The target is a putative response regulator from Methanocella, possibly a single domain of it: MDRLLIVDDNIELLCLYKKMLSVQGKYDIAGMAGNGRDAVIKYKKLKKKPDLVLMDVNMPELDGISAAREIRRYDRGAKIIFVTAEQVYNSDMPPELSGASILRKPFSRAEFIGAIKQALKKRLDDDKN

The starting binder is a 113-residue nanobody: EVQLVESGGGVVQPGGSLRLSCVASRIAVSKDGMAWYRQTPGNQRDWLATINILGRTNYADSVKGRFTVSRDNAKNTVYLQMNSLRPEDTALYYCRDNYRGYWGQGTLVTVSS

Predicted structure:
Amino acid sequence: MDRLLIVDDNIELLCLYKKMLSVQGKYDIAGMAGNGRDAVIKYKKLKKKPDLVLMDVNMPELDGISAAREIRRYDRGAKIIFVTAEQVYNSDMPPELSGASILRKPFSRAEFIGAIKQALKKRLDDDKN
Amino acid sequence: EVQLVESGGGVVQPGGSLRLSCVASRIAVSKDGMAWYRQTPGNQRDWLATINILGRTNYADSVKGRFTVSRDNAKNTVYLQMNSLRPEDTALYYCRDNYRGYWGQGTLVTVSS
């Protein structure tokens, strides 16, 4: 079962993501965080690393891009999907976030699950770049 | 070496305004999330406001509507505009670079009649 850390400051969205993932029966929620700092702390504290992080970008205090950079300093192989309404492209990302993907809000259930499946299938040699 | 230097603190009456500045060296404020915190004696630093790498701003509930964070990339400076100041806003104010975790030395704001 793939283990996901889901991060968004909107509690209603966290509950929605949890429900959509539970219906699939293939995913375990390794943790939930309501802000970027808590996301970094939880990533570091989990005994078994998450297989994927779903990271909101626009969050109070520590934004998702900054949080992802901290996570990648700790674990360079961390797999990250940014889930955002922002007009942001892969070319806008700092080099430390190479290979992270972007899922735009709003999205359908199919788009949400599809993005997760694609990110989990990513080859390890893509992370060595 | 990275330095963050806050300025603009001082003594102001309740209802007054101040603008704090944070001048950065050896980093570009446009490339990191930058944040403002404040601290009273014996307490942890409280987050107030952030301007992220994309230029979006977020505020703690206690200052929302009264404080505005902004930046000037040409001057490599982040600002905190503080309006409608209250005695409980009295604190040492710090800016922080969110990627590397550097702190400034702080600038004191005192709000008293």
């Amino acid at each position: 079962m793939d283990r996901l850390l889901i991060v968004d400051d909107n509690i209603e969205l966290l509950c929605l993501y949890k429900k959509m993932l539970s219906v699939q029966g293939k995913y375990d929620i390794a943790g939930m965080a309501g802000n970027g700092r808590d996301a970094v702390i939880k990533y570091k504290k989990l005994k078994k690393k998450p297989d994927l992080v779903l990271m909101d970008v626009n969050m109070p205090e520590l934004d998702g891009i900054s949080a992802a950079r901290e996570i990648r300093r700790y674990d360079r192989g961390a797999k990250i999907i940014f889930v955002t309404a922002e007009q942001v492209y892969n070319s806008d990302m700092p080099p430390e976030l190479s290979g992270a993907s972007i899922l735009r809000k709003p999205f359908s259930r199919a788009e949400f699950i599809g993005a997760i499946k694609q990110a989990l299938k990513k080859r390890l040699d893509d992370d060595k770049n | 070496e990275v330095q963050l230097v806050e300025s603009g603190g001082g003594v102001v009456q309740p209802g007054g305004s101040l603008r704090l500045s944070c001048v950065a060296s050896r980093i570009a404020v446009s490339k990191d999330g930058m944040a403002w915190y404040r601290q009273t004696p014996g307490n942890q630093r409280d987050w107030l406001a952030t301007i992220n790498i994309l230029g979006r701003t977020n505020y703690a509930d206690s200052v929302k509507g009264r404080f505005t964070v902004s930046r000037d990339n040409a001057k490599n400076t982040v600002y905190l505009q503080m309006n409608s100041l209250r005695p409980e806003d009295t604190a040492l104010y710090y800016c922080r670079d969110n990627y590397r975790g550097y702190w400034g030395q702080g600038t004191l704001v005192t709000v008293s009649s």

The site centres on the target's Asn58 to Asp63 loop and the helix bearing Ile65, Arg69 and Arg73, with Glu86 and Val88 alongside. All three nanobody CDR loops reach it, as do framework residues Tyr37 and Trp47. Numbering is sequential along each chain, with no antibody scheme, and residues below are the binder's unless marked as the target's.

Every structure, and every mutation's effect on binding, is computed rather than measured.

## Round 1: Position 99

Q: What does mutating CDR3's Tyr99 to Gln do?

A: It is predicted to be neutral, so Tyr stays. Gln still rests against target Arg69 and Arg73, trading hydrogen bonds with target Arg73 and Glu96 for one with Arg69.

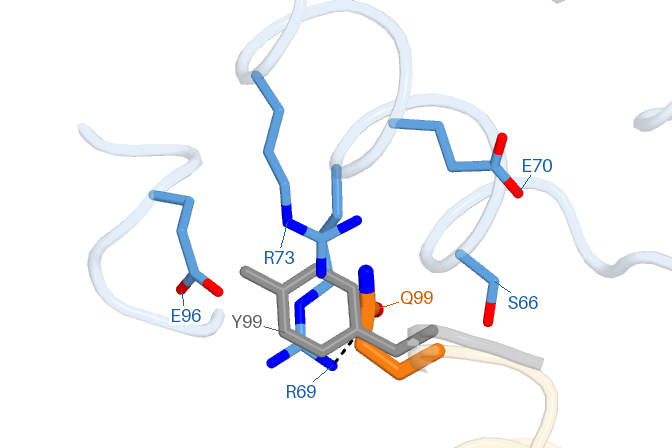
Tyr99 (gray) to Gln (orange), with target residues including Arg69, Arg73 and Glu96 in blue. Here and below, any dashes link polar atoms that lie close in one sampled model; the discussion ignores those that don't recur across predictions.

## Round 2: Positions 96 and 99

Q: What if Arg96 to Gly, also in CDR3, accompanies Tyr99 to Gln?

A: The modelled interface deteriorates sharply, leaving no reliable pose. Since Gln99 alone is neutral, suspicion falls on glycine, which removes a like charge near target Arg37 but may loosen the loop.

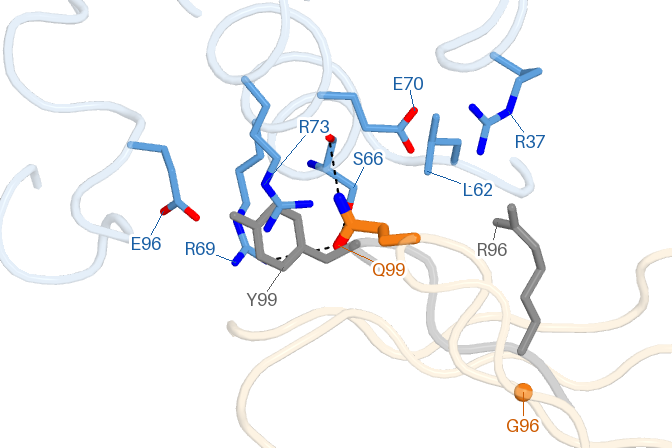
Arg96 to Gly and Tyr99 to Gln, with target Arg37, Arg69 and Arg73.

## Round 3: Positions 54 and 96

Q: How about CDR2's Leu54 to Arg, plus Arg96 to Tyr?

A: The pair is predicted to be strongly deleterious, and the binder's placement becomes uncertain. Leu54 lies against target Ile65, Glu86 and Val88, a partly greasy patch that may resist arginine, though Tyr96 could also be responsible.

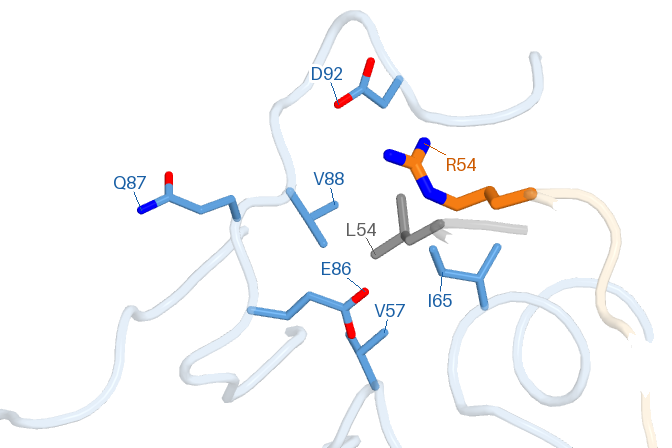
Leu54 to Arg, with target Ile65, Glu86 and Val88.

## Round 4: Positions 32 and 58

Q: What comes of Asp32 to Gly in CDR1 and Asn58 to Leu in CDR2?

A: The modelled interface deteriorates badly, with no dependable pose. Neither new residue can reproduce the old polar contacts: Asp32's salt bridge to target Arg69, and Asn58's hydrogen bonds to the target's Asn58 and Met59 backbone.

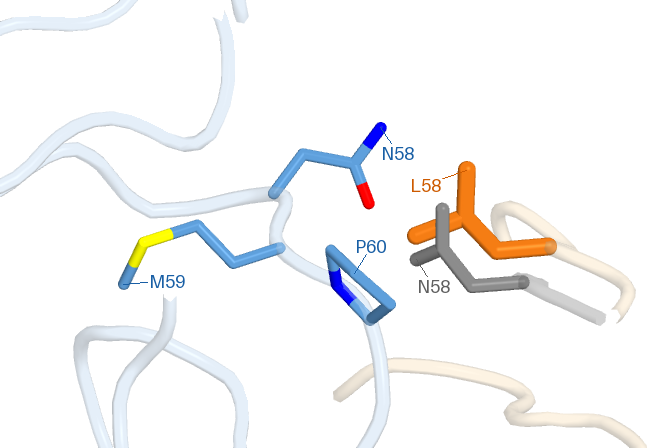
Asn58 to Leu, with target Asn58, Met59 and Pro60.

## Round 5: Positions 56 and 58

Q: How do Arg56 to Phe and Asn58 to Lys fare in CDR2?

A: The modelled interface improves, making this the current lead. Phe56 gives up a salt bridge with target Glu86 but lies against both it and target Val88. Lys58 exchanges Asn's hydrogen bonds for a salt bridge to target Asp9, running along target Asn58 to Pro60. Either mutation could drive the gain.

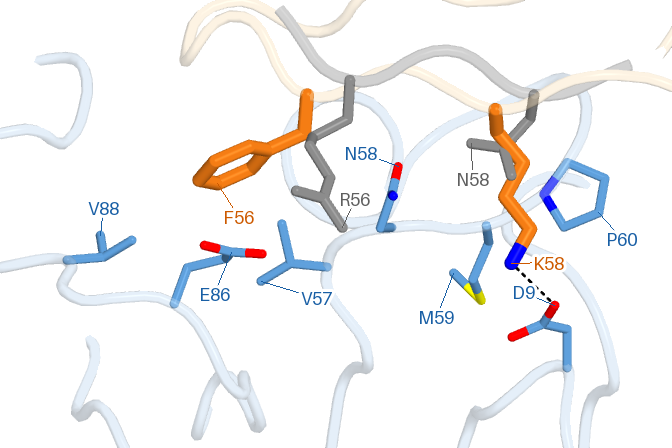
Arg56 to Phe and Asn58 to Lys, with target Asp9, Glu86 and Val88.

## Round 6: Position 53

Q: And Ile53 to Tyr, in CDR2?

A: This is predicted to be beneficial and joins the current lead. Tyr keeps Ile's contacts with target Ile65 and Pro94 and also reaches target Met93. The larger ring probably covers this hydrophobic patch more fully.

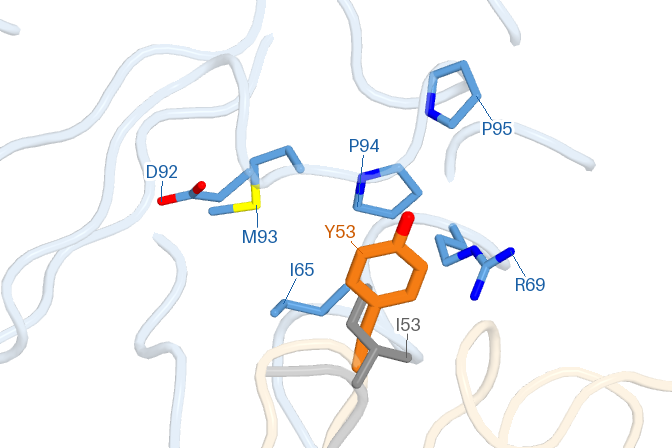
Ile53 to Tyr, with target Ile65, Met93 and Pro94.

## Round 7: Position 96

Q: What does reversing a charge, Arg96 to Glu, do?

A: The modelled interface holds steady, and Arg stays. The like-charge pairing with target Arg37 disappears, but Glu finds no lasting partner. Elsewhere, Asn98 gains a hydrogen bond to target Ser66, while those to target Glu61 from Tyr37 and target Arg73 from Tyr99 vanish.

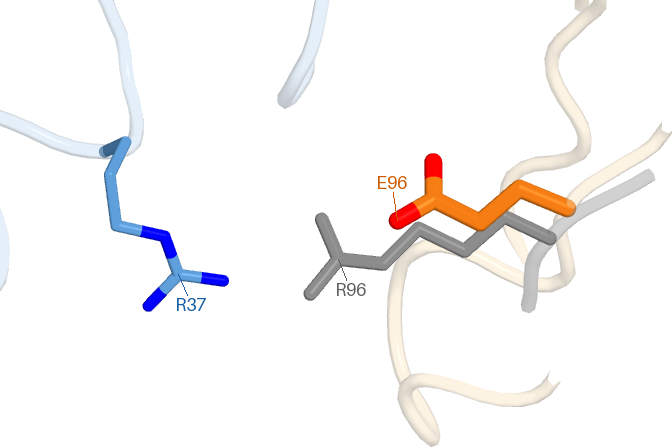
Arg96 to Glu, with target Arg37.

## Round 8: Positions 32 and 57

Q: What about Asp32 to Thr with CDR2's Thr57 to Val?

A: The modelled interface improves, and both are carried forward. Their own contacts don't explain it: the salt bridge to target Arg69 and a backbone hydrogen bond to target Asn58 fade to glancing touches. The benefit may be indirect, as Tyr37 settles against target Glu61, Thr50 meets target Asp63, Asn52 hydrogen-bonds to target Asn58, and Arg96 no longer crowds target Arg37.

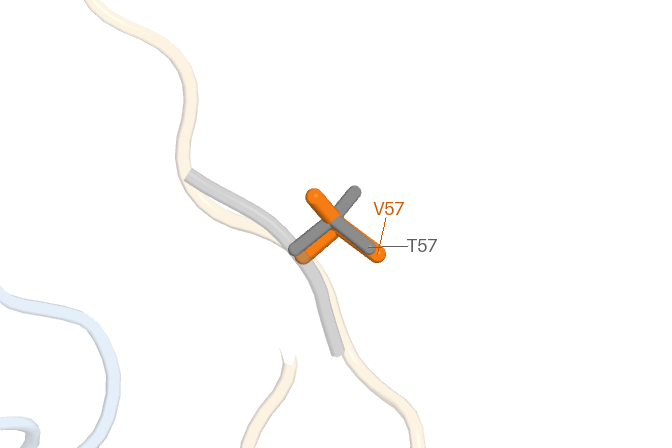
Thr57 to Val, with no target residue near enough to draw.

## Round 9: Positions 53 and 58

Q: What happens with Tyr53 to Ile and Lys58 to Phe?

A: Together they are predicted to be highly deleterious, and no trustworthy pose emerges. Ile undoes Round 6, and Phe cannot form a salt bridge with target Asp9, so both may contribute.

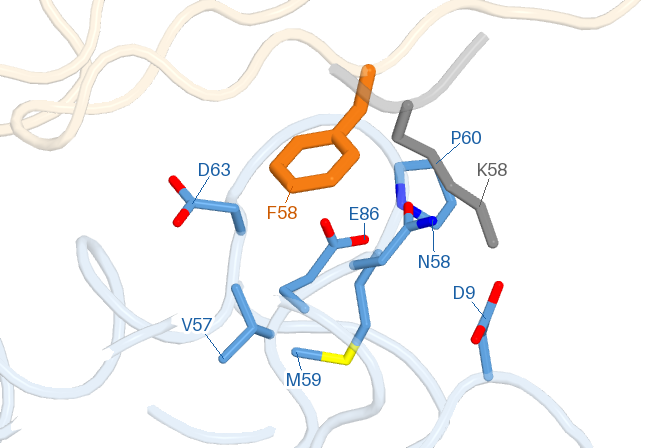
Lys58 to Phe, with target Asp9 and Asn58 to Pro60.

## Round 10: Positions 54 and 58

Q: Where do Leu54 to Val and Lys58 to Leu take the design?

A: The modelled interface deteriorates severely, and the binder sits differently. Leu58 leaves target Asp9 for target Val88 and Asp92, which Leu54 covers in the current lead, while Val54 only grazes target Gln87. The replaced residues may help anchor the pose.

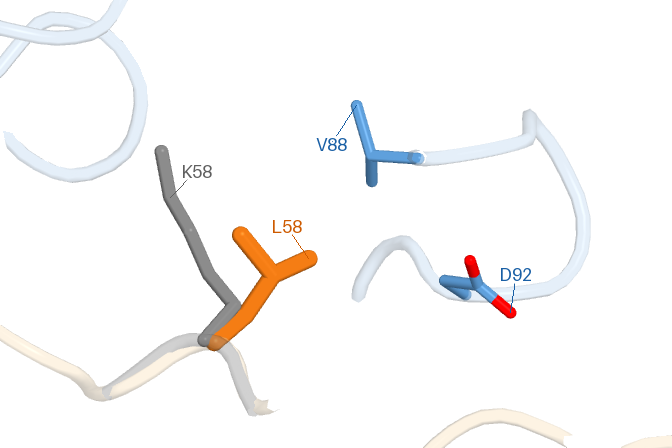
Lys58 to Leu, with target Val88 and Asp92 and the old binder overlaid on the new pose.

## Round 11: Positions 52 and 56

Q: How does CDR2 take Asn52 to Gln and Phe56 to Val?

A: They are predicted to be strongly deleterious. Gln retains Asn's contacts and adds a hydrogen bond to target Met59's backbone, whereas Val loses Phe's packing against target Glu86 and Val88. Leu54 also slips off target Asp92 and Met93. Lost packing is a plausible cause, though neither mutation is tested alone.

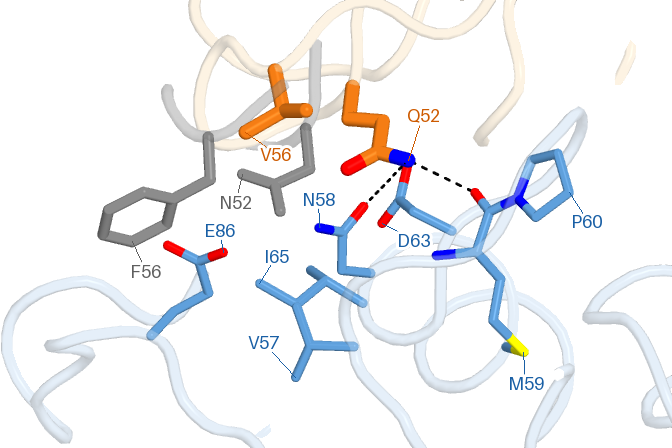
Asn52 to Gln and Phe56 to Val, with target Asn58, Met59, Asp63 and Glu86.

## Round 12: Position 99

Q: What does Tyr99 to Gln do in the current lead?

A: Again it is predicted to be neutral, and Tyr remains. Gln now merely brushes target Arg69 and Arg73, suggesting that the ring's packing there contributes little.

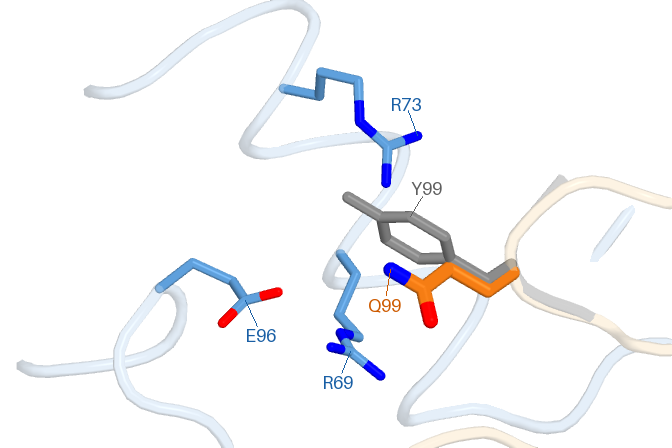
Tyr99 to Gln, with target Arg69, Arg73 and Glu96.

## Round 13: Positions 33 and 58

Q: What of CDR1's Gly33 to Thr alongside Lys58 to Arg?

A: The modelled interface deteriorates. Thr hydrogen-bonds to target Asp63 and Ser66, which Gly hardly reaches, and Arg keeps the bridge to target Asp9. However, the contacts that Tyr37, Thr50 and Asn52 gain in Round 8 disappear, perhaps because the bulkier residues shift the fit.

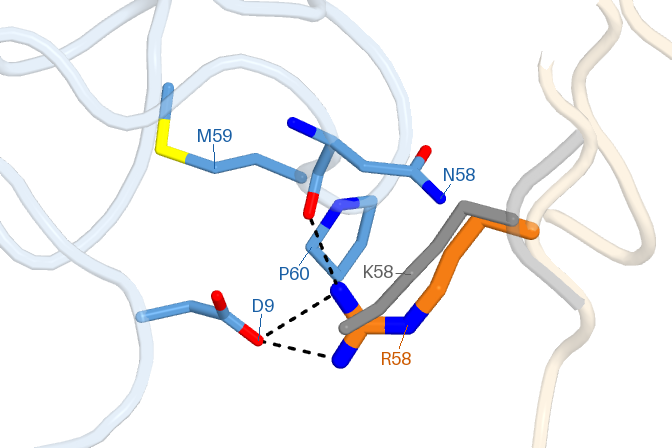
Lys58 to Arg, with target Asp9, Asn58 and Pro60.

## Round 14: Positions 58 and 99

Q: And Lys58 to Arg with Tyr99 to Arg?

A: This combination is predicted to be severely deleterious. Arg99 forms a salt bridge with target Glu96 but brings positive charge beside target Arg69. Arg58 still reaches target Asp9, yet Tyr37's packing and Asn52's bond to target Asn58 are lost again, hinting that Arg fits less well than Lys.

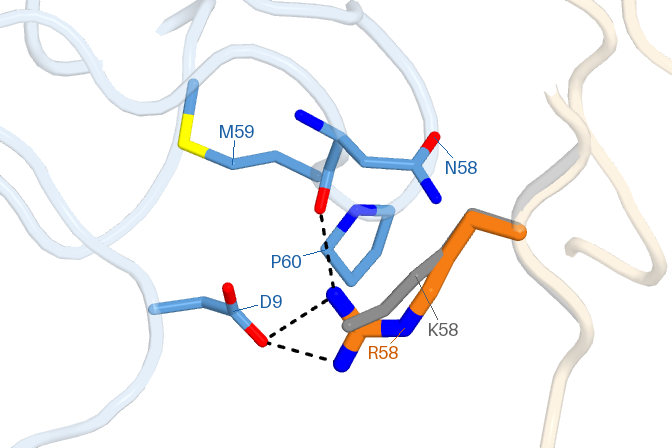
Lys58 to Arg, with target Asp9, Met59 and Pro60.

## Round 15: Positions 50 and 52

Q: What follows from Thr50 to Tyr and Asn52 to Leu in CDR2?

A: The modelled interface deteriorates steeply, and the binder cannot be placed with confidence. The original residues hydrogen-bond to the target's Glu61 backbone and Asn58, beside its Asp63. That polar stretch may have little room for larger, greasier groups.

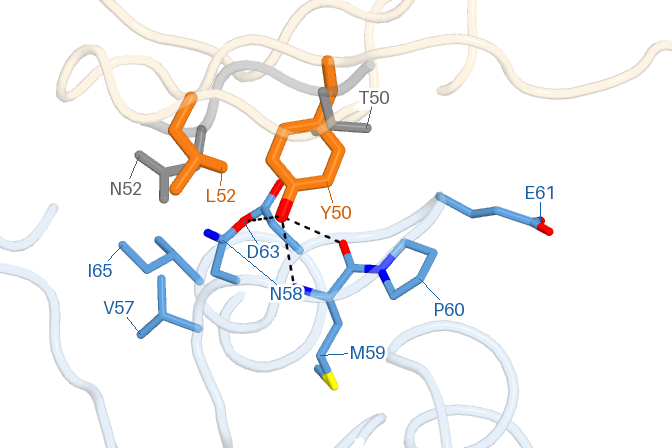
Thr50 to Tyr and Asn52 to Leu, with target Asn58, Glu61 and Asp63.

## Round 16: Positions 52 and 53

Q: How does Asn52 to Leu fare with Tyr53 to Ser?

A: The pair is predicted to be very deleterious, with no convincing pose. Leu cannot supply Asn's hydrogen bond to target Asn58, and Ser is probably too small to cover target Ile65, Met93 and Pro94.

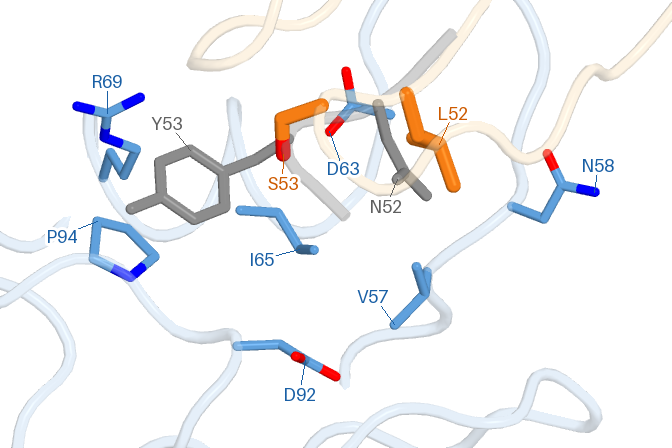
Asn52 to Leu and Tyr53 to Ser, with target Asn58, Asp63, Ile65 and Pro94.

## What this target wants

The best design is Round 8's, predicted to be far better than the start. It carries Asp32 to Thr, Ile53 to Tyr, Arg56 to Phe, Thr57 to Val and Asn58 to Lys: EVQLVESGGGVVQPGGSLRLSCVASRIAVSKTGMAWYRQTPGNQRDWLATINYLGFVKYADSVKGRFTVSRDNAKNTVYLQMNSLRPEDTALYYCRDNYRGYWGQGTLVTVSS

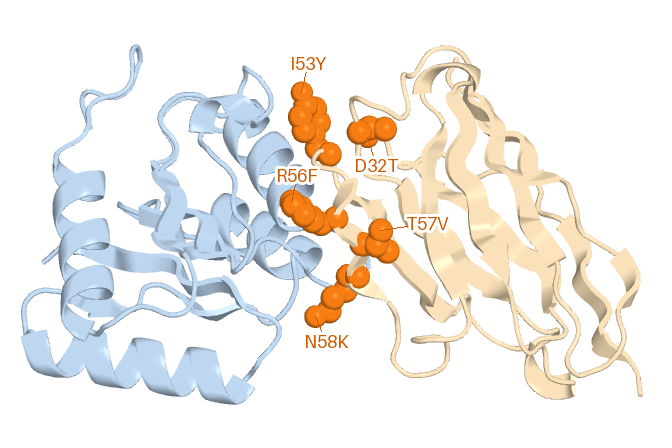
The final complex, with the target pale blue, the binder pale orange and the mutated side chains as orange spheres.

The predictions favor a CDR2 that covers the target's Ile65, Val88, Met93 and Pro94 with large aromatic or hydrophobic side chains: Tyr53, Leu54 and Phe56. Of these, only Tyr53's benefit is shown in isolation. Along the target's Asn58 to Asp63 loop, they favor compact, polar Thr50 and Asn52, with Lys58 reaching to target Asp9. Tyr37, Trp47 and Asn98 also hold this loop, though none is varied.

Position 99 accepts Tyr or Gln, position 96 accepts Arg or Glu, and Asp32's salt bridge appears dispensable. Judging from paired mutations, the predictions argue against shrinking 53, 54 or 56, adding bulk at 50 and 52, replacing Lys58 even with Arg, and placing Gly at 96 or Arg at 54 or 99.